Designing a minibinder against ribosomal protein uS8

The target was small ribosomal subunit protein uS8 from Gammaproteobacteria: MTDPIADLLTRIRNALMRKKESVNAPYSKLKHELTKLLVKEGYLASVKKVKKDFDELEITLKYFNDQPVIKELVRESKPGLRQYISYKDIKPHKRGLGIKVLTTSKGLMTDRQAIKSEMGGEIICRVF

The starting design was a minibinder of 69 residues: DAGLSLAQRRRKANKNVIFWGIQLPVLVARLKNSGDDDDDEKIQIIKDIISVSKELLKAMKYYARLLAQ

Predicted complex (target, then binder):
Amino acid sequence: MTDPIADLLTRIRNALMRKKESVNAPYSKLKHELTKLLVKEGYLASVKKVKKDFDELEITLKYFNDQPVIKELVRESKPGLRQYISYKDIKPHKRGLGIKVLTTSKGLMTDRQAIKSEMGGEIICRVF
Amino acid sequence: DAGLSLAQRRRKANKNVIFWGIQLPVLVARLKNSGDDDDDEKIQIIKDIISVSKELLKAMKYYARLLAQ
Repeated sequence: MTDPIADLLTRIRNALMRKKESVNAPYSKLKHELTKLLVKEGYLASVKKVKKDFDELEITLKYFNDQPVIKELVRESKPGLRQYISYKDIKPHKRGLGIKVLTTSKGLMTDRQAIKSEMGGEIICRVF
Repeated sequence: DAGLSLAQRRRKANKNVIFWGIQLPVLVARLKNSGDDDDDEKIQIIKDIISVSKELLKAMKYYARLLAQ
């Protein structure tokens, strides 16, 4: 069993450490939704699905003053170890400046969105 | 901080300026991408921008004072 989200986050971290402009990862709907959310929240510049031999995501990384905008990118839960958390129990990341990403019955959302919508879920990663 | 040299304080102050400074482009993108019909979200993002801007100004003033020594 693999952890495709952990693989995605590792590819992003490694590319940022090497100061690359972009990184590719194998396509999946979940990965695409996660990277779209990170673009919306200001951590990535863009993402698009590209068709080569196999479908891939092309993720454009974001820098400010030659520093990665993403300072922290951490996998929180794993396949096979699911932990539901109520919206009432979500703690802010970096005093609200960072985000936590949750899977919910209505899809991926940030911790702020989950609290506003009164929806619990599983925290899959945190970003700062 | 009695335990740090001037060089150590300068390095720490520089990192603090960068820490707060990087938050602004993240927050600006978040504001740009917020929905037109979510005024509460926009207000909270603007409050966060204001708060981070105040911290950045403090960090910049302190760093400038250390450089002047």

All structures and binding effects described here were predicted by a model, and experiments might show something different.

The binder's first helix lay across target strands and loops. Binder Phe19 and Gln23 rested on target Phe128, Trp20 on Leu97, Ile22 and Pro25 on Phe64, and Val26 on Tyr43. Further along, binder Arg30 and Asn33 met the end of a target helix at Glu41 and Lys40. From the binder's loop and second helix, Asp38 and Asp48 formed salt bridges with target Lys116 and Arg112, and Val52 touched target Leu97. Each mutant was made from the best design so far, the incumbent, and compared with it.

The first mutant changed binder Pro25 to Lys and Asn33 to Asp, and was predicted to be harmful. Pro25 had rested on target Phe64, while Asn33 had lain against target Lys40 and hydrogen bonded to its backbone. The mutant could not be placed reliably, so its contacts were unknown. A charge may have suited the phenyl ring poorly, and aspartate cannot donate a hydrogen bond as asparagine can, but either change could have been responsible.

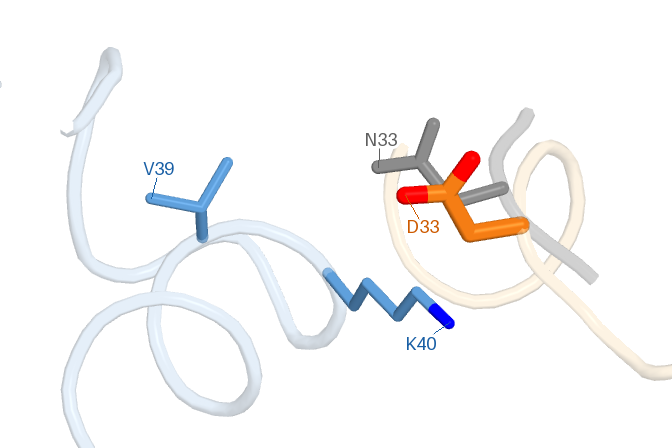
Binder Asn33 to Asp beside target Val39 and Lys40, with the old side chain gray, the new one orange and target residues blue. Dashes in these pictures mark polar contacts in a single prediction; the text follows the consensus of the predictions, so the two can differ.

Changing binder Arg30 to Leu and Asp48 to Tyr was predicted to be very harmful. Arg30 had formed a salt bridge with target Glu41 and hydrogen bonds to that residue's backbone and to target Tyr43. Asp48 had paired with target Arg112. Neither replacement carried a charge, which may explain why no dependable binding arrangement emerged.

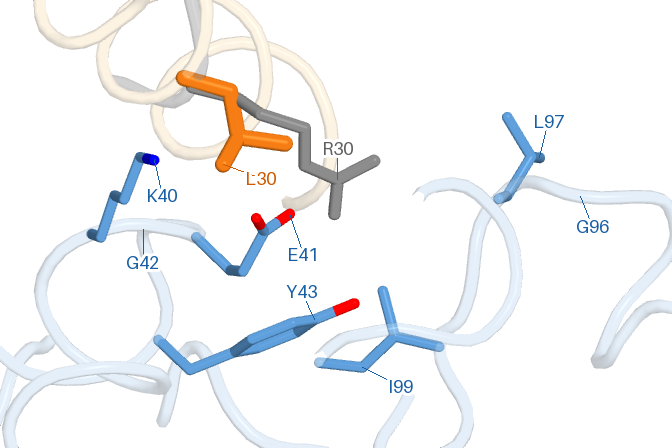
Binder Arg30 to Leu, overlaid on the earlier pose near target Glu41, Tyr43 and Leu97.

Binder Gln44 to Lys, in the second helix, was predicted to be harmless. The glutamine had only grazed target Arg112, and the lysine found no lasting partner. Elsewhere, binder Ile18 met target Gln67, binder Arg30 bonded to the backbone of target Leu97, and binder Glu41 paired with target Arg112. These additions brought no net advantage, and the incumbent stayed.

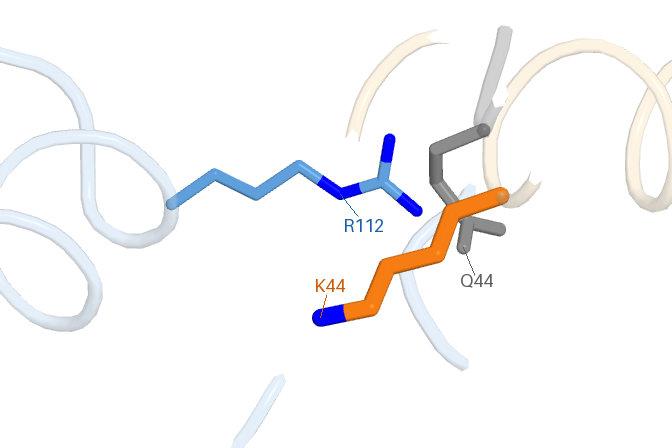
Binder Gln44 to Lys, shown with target Arg112.

On its own, binder Arg30 to Asn was predicted to be severely harmful. The model no longer settled on a bound position. Asparagine can form hydrogen bonds, but it is neutral and much shorter than arginine. It could not replace the salt bridge to target Glu41 and probably could not span the distance to target Tyr43. Polarity alone seemed insufficient here.

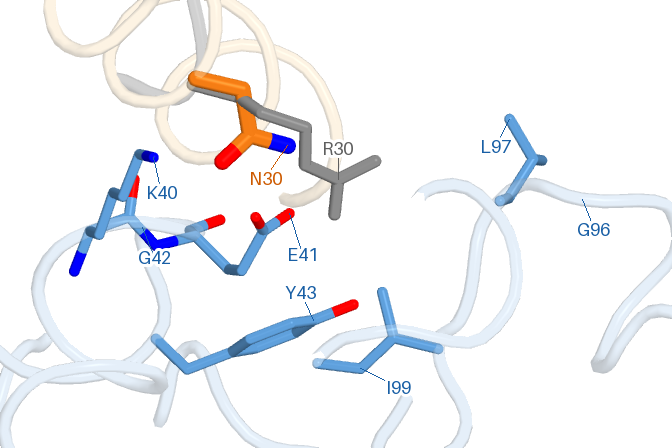
Binder Arg30 to Asn, superimposed on the earlier pose with target Glu41, Gly42 and Tyr43.

The next mutant combined binder Arg30 to Ile with Asp40 to Pro, a pairing predicted to be very harmful. Its placement on the target was uncertain. Isoleucine offered neither charge nor hydrogen bonding groups to target Glu41 and Tyr43. Binder Asp40 had only brushed target Lys116, and although proline might have altered the start of the second helix, losing the arginine was a plausible enough cause.

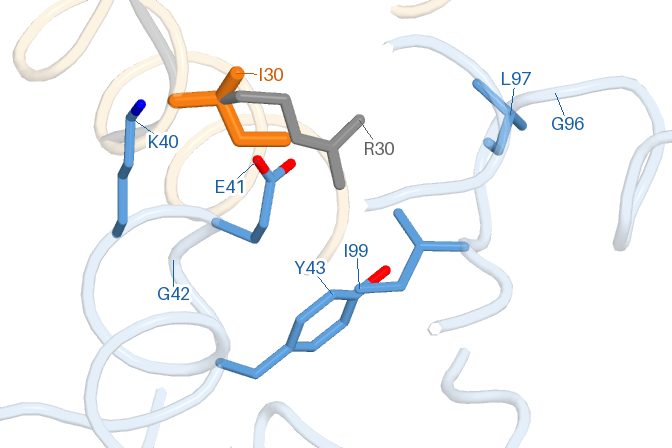
Binder Arg30 to Ile, laid onto the earlier pose beside target Glu41, Tyr43 and Ile99.

A strongly harmful effect was predicted for binder Ala29 to Val with Arg30 to Lys. Ala29 had been in light contact with target Lys40, Gly42 and Lys62, where a branched valine might have been crowded. Lysine kept the positive charge but lacked arginine's flat guanidinium group, which can donate hydrogen bonds in several directions. With no trustworthy complex and both changes made together, these explanations could not be separated.

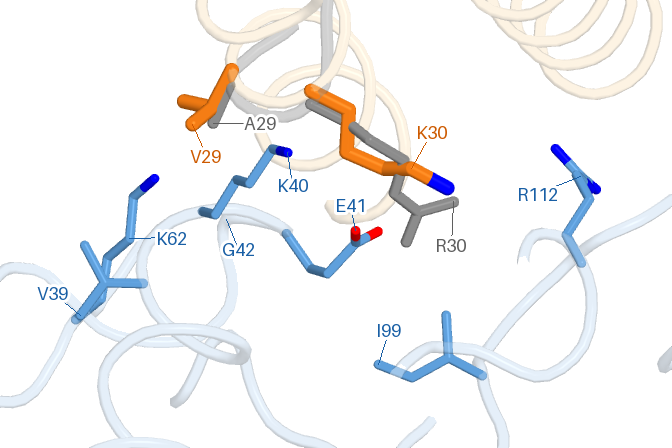
Binder Arg30 to Lys and Ala29 to Val, among target Lys40, Glu41, Gly42 and Lys62.

Binder Asp38 to Glu and Val52 to Leu were together predicted to be harmless. Leucine preserved the nonpolar contact with target Leu97, whereas the longer acid in the loop lost the salt bridge to target Lys116. Binder Asn33 gained a hydrogen bond to the backbone of target Val39, and target Arg112 now lay against binder Gln44 and away from the like charge of binder Arg30. Gains and losses may have balanced, and neither change was kept.

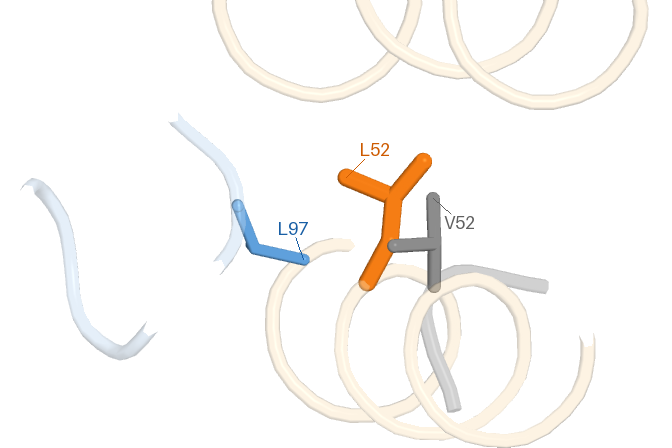
Binder Val52 to Leu next to target Leu97.

With binder Val26 to Glu and Arg30 to Lys, the prediction was very harmful. Val26 had sat against the ring of target Tyr43, one helical turn from Arg30, and the mutant had no reliable bound position. Burying an acid in that spot would probably be costly, though its effect could not be distinguished from that of replacing the arginine.

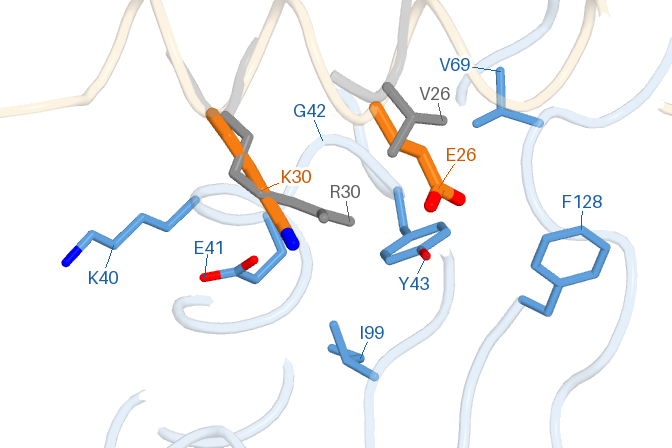
Binder Arg30 to Lys and Val26 to Glu, overlaid on the earlier pose with target Glu41, Tyr43 and Val69.

Binder Val26 to Tyr, made alone, was predicted to be harmful. The valine's contact with target Tyr43 gave way to an interface the model could not define. Tyrosine could in principle stack with another ring, but it is far larger than valine, and the result suggested that there was little spare room.

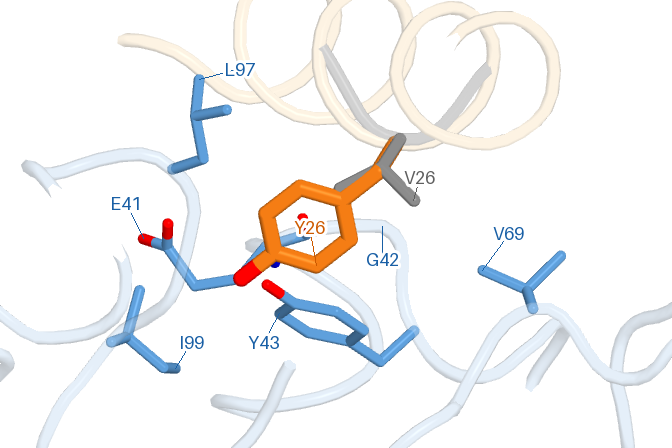
Binder Val26 to Tyr, set onto the earlier pose near target Gly42, Tyr43 and Val69.

Changing binder Asn14 to Tyr and Asn16 to Arg was predicted to be helpful. Neither asparagine, both in the first helix, had made a lasting target contact. Tyr14 just reached target Asn65 in a loop, Arg16 remained unpartnered, and binder Arg30 gained a hydrogen bond to the backbone of target Leu97. The tyrosine may have extended the interface, and replacing asparagines may have steadied the helix, but neither change was tested alone. This mutant became the incumbent.

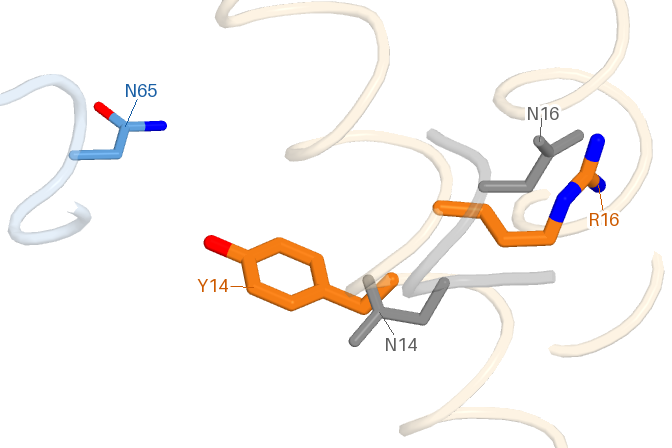
Binder Asn14 to Tyr and Asn16 to Arg, shown with target Asn65.

Binder Ile18 to Ser with Asp38 to Glu was predicted to be neutral. Serine gave up the isoleucine's contact with target Gln67, and the glutamate traded a salt bridge with target Lys116 for a glancing touch on target Lys40. Binder Arg30 switched its backbone hydrogen bond from target Leu97 to Glu41, and binder Asn33 gained one to target Val39. The lost contacts appeared dispensable or compensated, and the incumbent was retained.

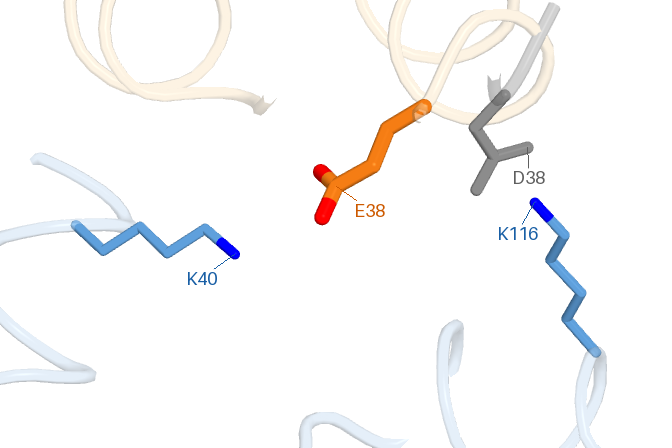
Binder Asp38 to Glu with target Lys40 and Lys116.

The combination of binder Arg30 to Ile and Asp40 to Glu was predicted to be highly harmful. In the incumbent, Arg30 had engaged target Glu41, Tyr43 and the Leu97 backbone, whereas the mutant gave no credible complex. The change at binder position 40 preserved an acid that had scarcely reached target Lys116, so the missing arginine was the likelier cause.

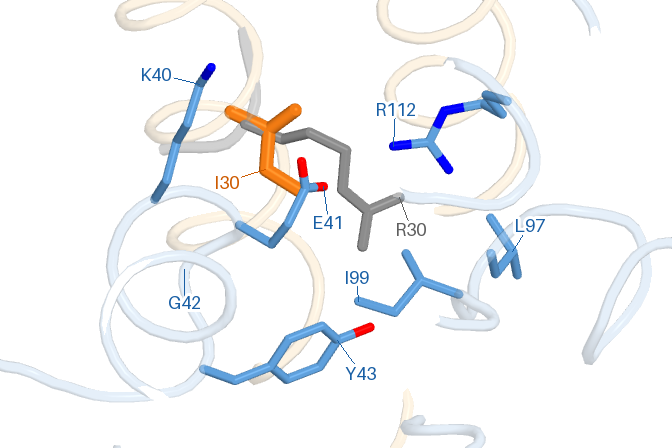
Binder Arg30 to Ile, superimposed on the earlier pose among target Glu41, Tyr43, Leu97 and Arg112.

In the binder's second helix, Ser53 to Ala and Tyr62 to His were predicted to be harmless. Neither position had a steady target contact before or after, consistent with their side chains mattering little to the interface. The changes were not carried forward.

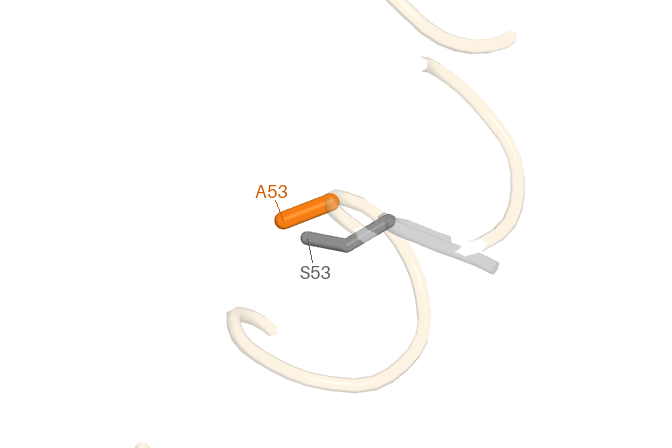
Binder Ser53 to Ala, with no target residue close enough to draw.

Binder Glu41 to Thr was predicted to be helpful. The glutamate, near the start of the second helix, had lacked a stable partner, while threonine lightly touched target Lys116. Binder Val26 also gained contact with target Gly42, and binder Asn33 bonded to the backbone of target Val39. Binder Arg30 moved its backbone hydrogen bond from target Leu97 to target Glu41 and no longer sat close to the positive target Arg112. The smaller, neutral residue may have let the binder seat better. This mutant took over as the incumbent.

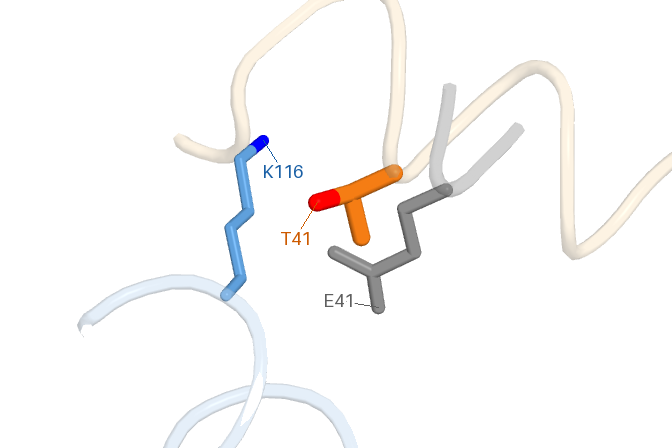
Binder Glu41 to Thr beside target Lys116.

Tested by itself, binder Tyr62 to His was predicted to make no appreciable difference. Neither ring held a contact with the target from this far end of the second helix. The incumbent kept its tyrosine.

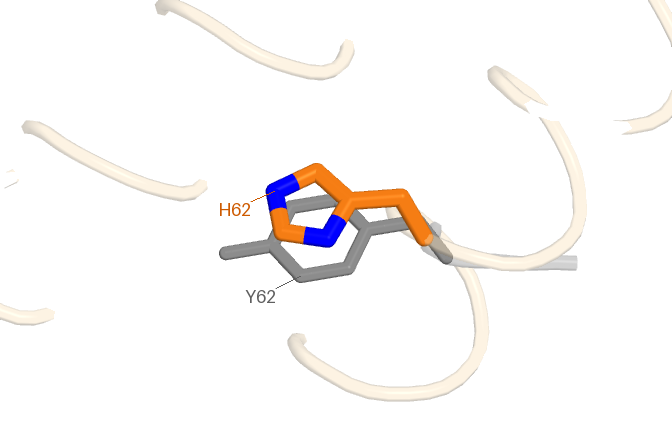
Binder Tyr62 to His, with no target residue within drawing range.

A harmless outcome was predicted for binder Val28 to Ile with Ser51 to Glu. These positions, in the first and second helices respectively, made no persistent target contact in either design. That probably explained why extra bulk and a new charge were tolerated. Neither was adopted.

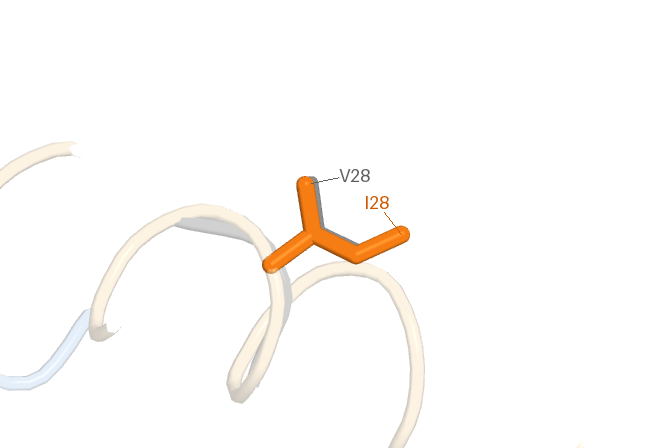
Binder Val28 to Ile, with no target residue near enough to show.

Binder Arg16 to Asn together with Thr41 to Asp was predicted to be harmful. Position 16 still had no target partner, and Asp41 grazed target Arg112 where threonine had grazed Lys116. Binder Trp20 lost target Leu97, Val26 lost target Gly42, and Asn33 lost its bond to target Val39. Binder Asp48 and Arg30 gained contacts with target Leu97, but Arg30 was again near the like charge of target Arg112. Much of this reversed the shift seen with threonine, suggesting that an acid suited binder position 41 poorly, although the change at 16 could have contributed. The incumbent stayed.

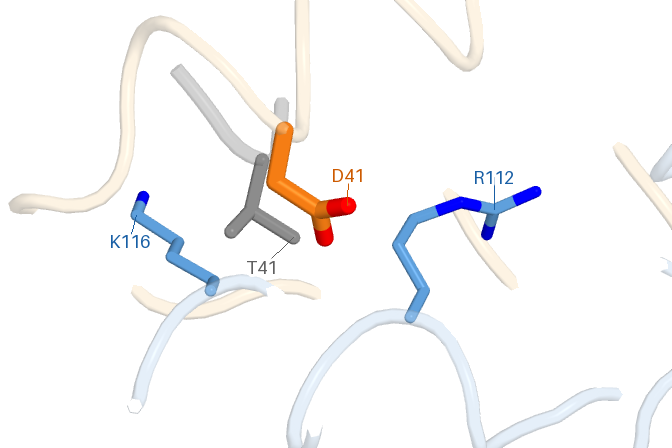
Binder Thr41 to Asp with target Arg112 and Lys116.

Changing binder Val26 to Ala and Arg30 to Lys was predicted to be very harmful. Alanine still touched target Gly42 and Tyr43 but fell short of Val69. Lysine kept the salt bridge to target Glu41 yet lost the hydrogen bonds to its backbone and to target Tyr43. A new hydrogen bond from binder Thr41 to target Lys116 did not compensate. Charge alone therefore seemed inadequate at position 30, though the smaller residue at 26 may have shared the blame.

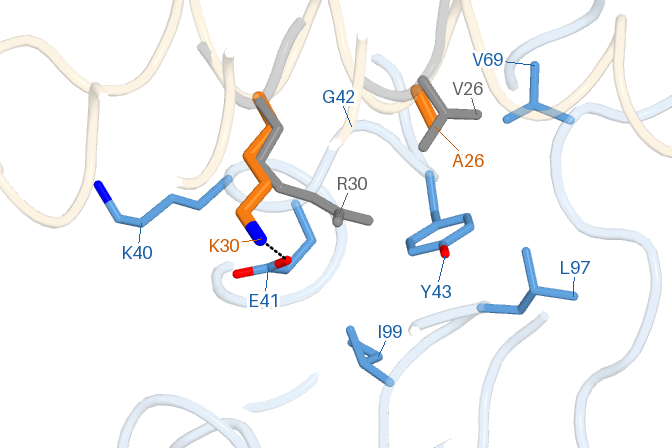
Binder Arg30 to Lys and Val26 to Ala, among target Glu41, Gly42, Tyr43 and Val69.

Binder Pro25 to Ile with Tyr62 to His was predicted to be helpful. Isoleucine lay against target Phe64, as proline had, and His62 had no target partner. Binder Tyr14 now hydrogen bonded to target Asn65, and binder Ile18 settled against the same residue, while binder Ile22 and Val26 lost contact with target Gln67 and Val69, respectively. Because Tyr62 to His alone had been neutral in this incumbent, the gain most likely came from Ile25. It offered a larger nonpolar surface and restored the backbone amide hydrogen that proline lacks, perhaps making the helix more regular. Both changes were kept.

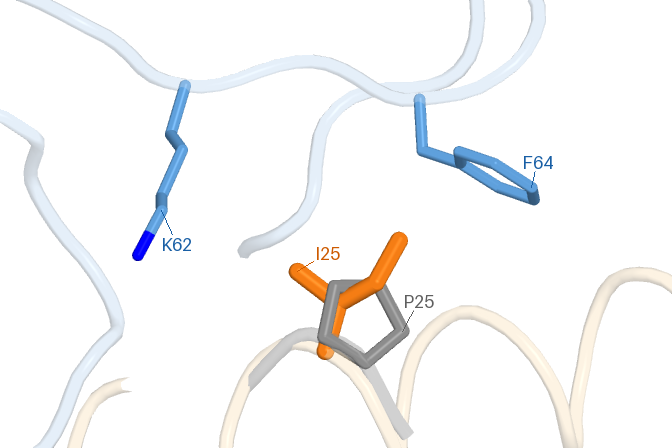
Binder Pro25 to Ile beside target Lys62 and Phe64.

That mutant was the best design overall, with predicted binding far better than at the start. It carried Asn14 to Tyr, Asn16 to Arg, Pro25 to Ile, Glu41 to Thr and Tyr62 to His.

Its sequence was: DAGLSLAQRRRKAYKRVIFWGIQLIVLVARLKNSGDDDDDTKIQIIKDIISVSKELLKAMKHYARLLAQ

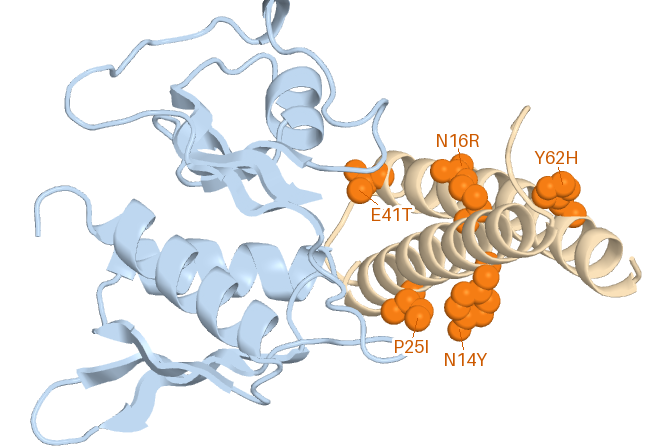
The whole final complex, with the target pale blue, the binder pale orange and side chains that differ from the start as orange spheres.

Against this target, the predictions favored a helix with a largely nonpolar face and an arginine at binder position 30, able to reach both the side chain and backbone of target Glu41. Every mutant lacking that arginine fared far worse, including those with lysine, although only asparagine was tested alone. On the nonpolar face, the best model placed binder Phe19 and Trp20 on the patch formed by target Leu97 and Phe128, and Ile18, Ile22 and Ile25 around target Phe64, with a compact Val26 against target Gly42 and Tyr43. Hydrogen bonding side chains flanked it, with binder Tyr14 at target Asn65 and binder Asn33 at the backbone of target Val39 and Lys40.

Along the positively charged edge, binder Asp37, Asp38 and Asp48 paired with target Lys40, Lys116 and Arg112, though the Asp38 bridge appeared expendable and a small neutral threonine was preferred to an acid at binder position 41. The predictions argued against replacing Arg30 or putting a bulky ring at 26, and favored isoleucine over proline at 25. Evidence against a charge at 25 or 26, alanine at 26, valine at 29 or an acid at 33 was weaker, since it came from combined changes. Binder positions 28, 51, 53 and 62 made no steady target contact and tolerated the replacements tried.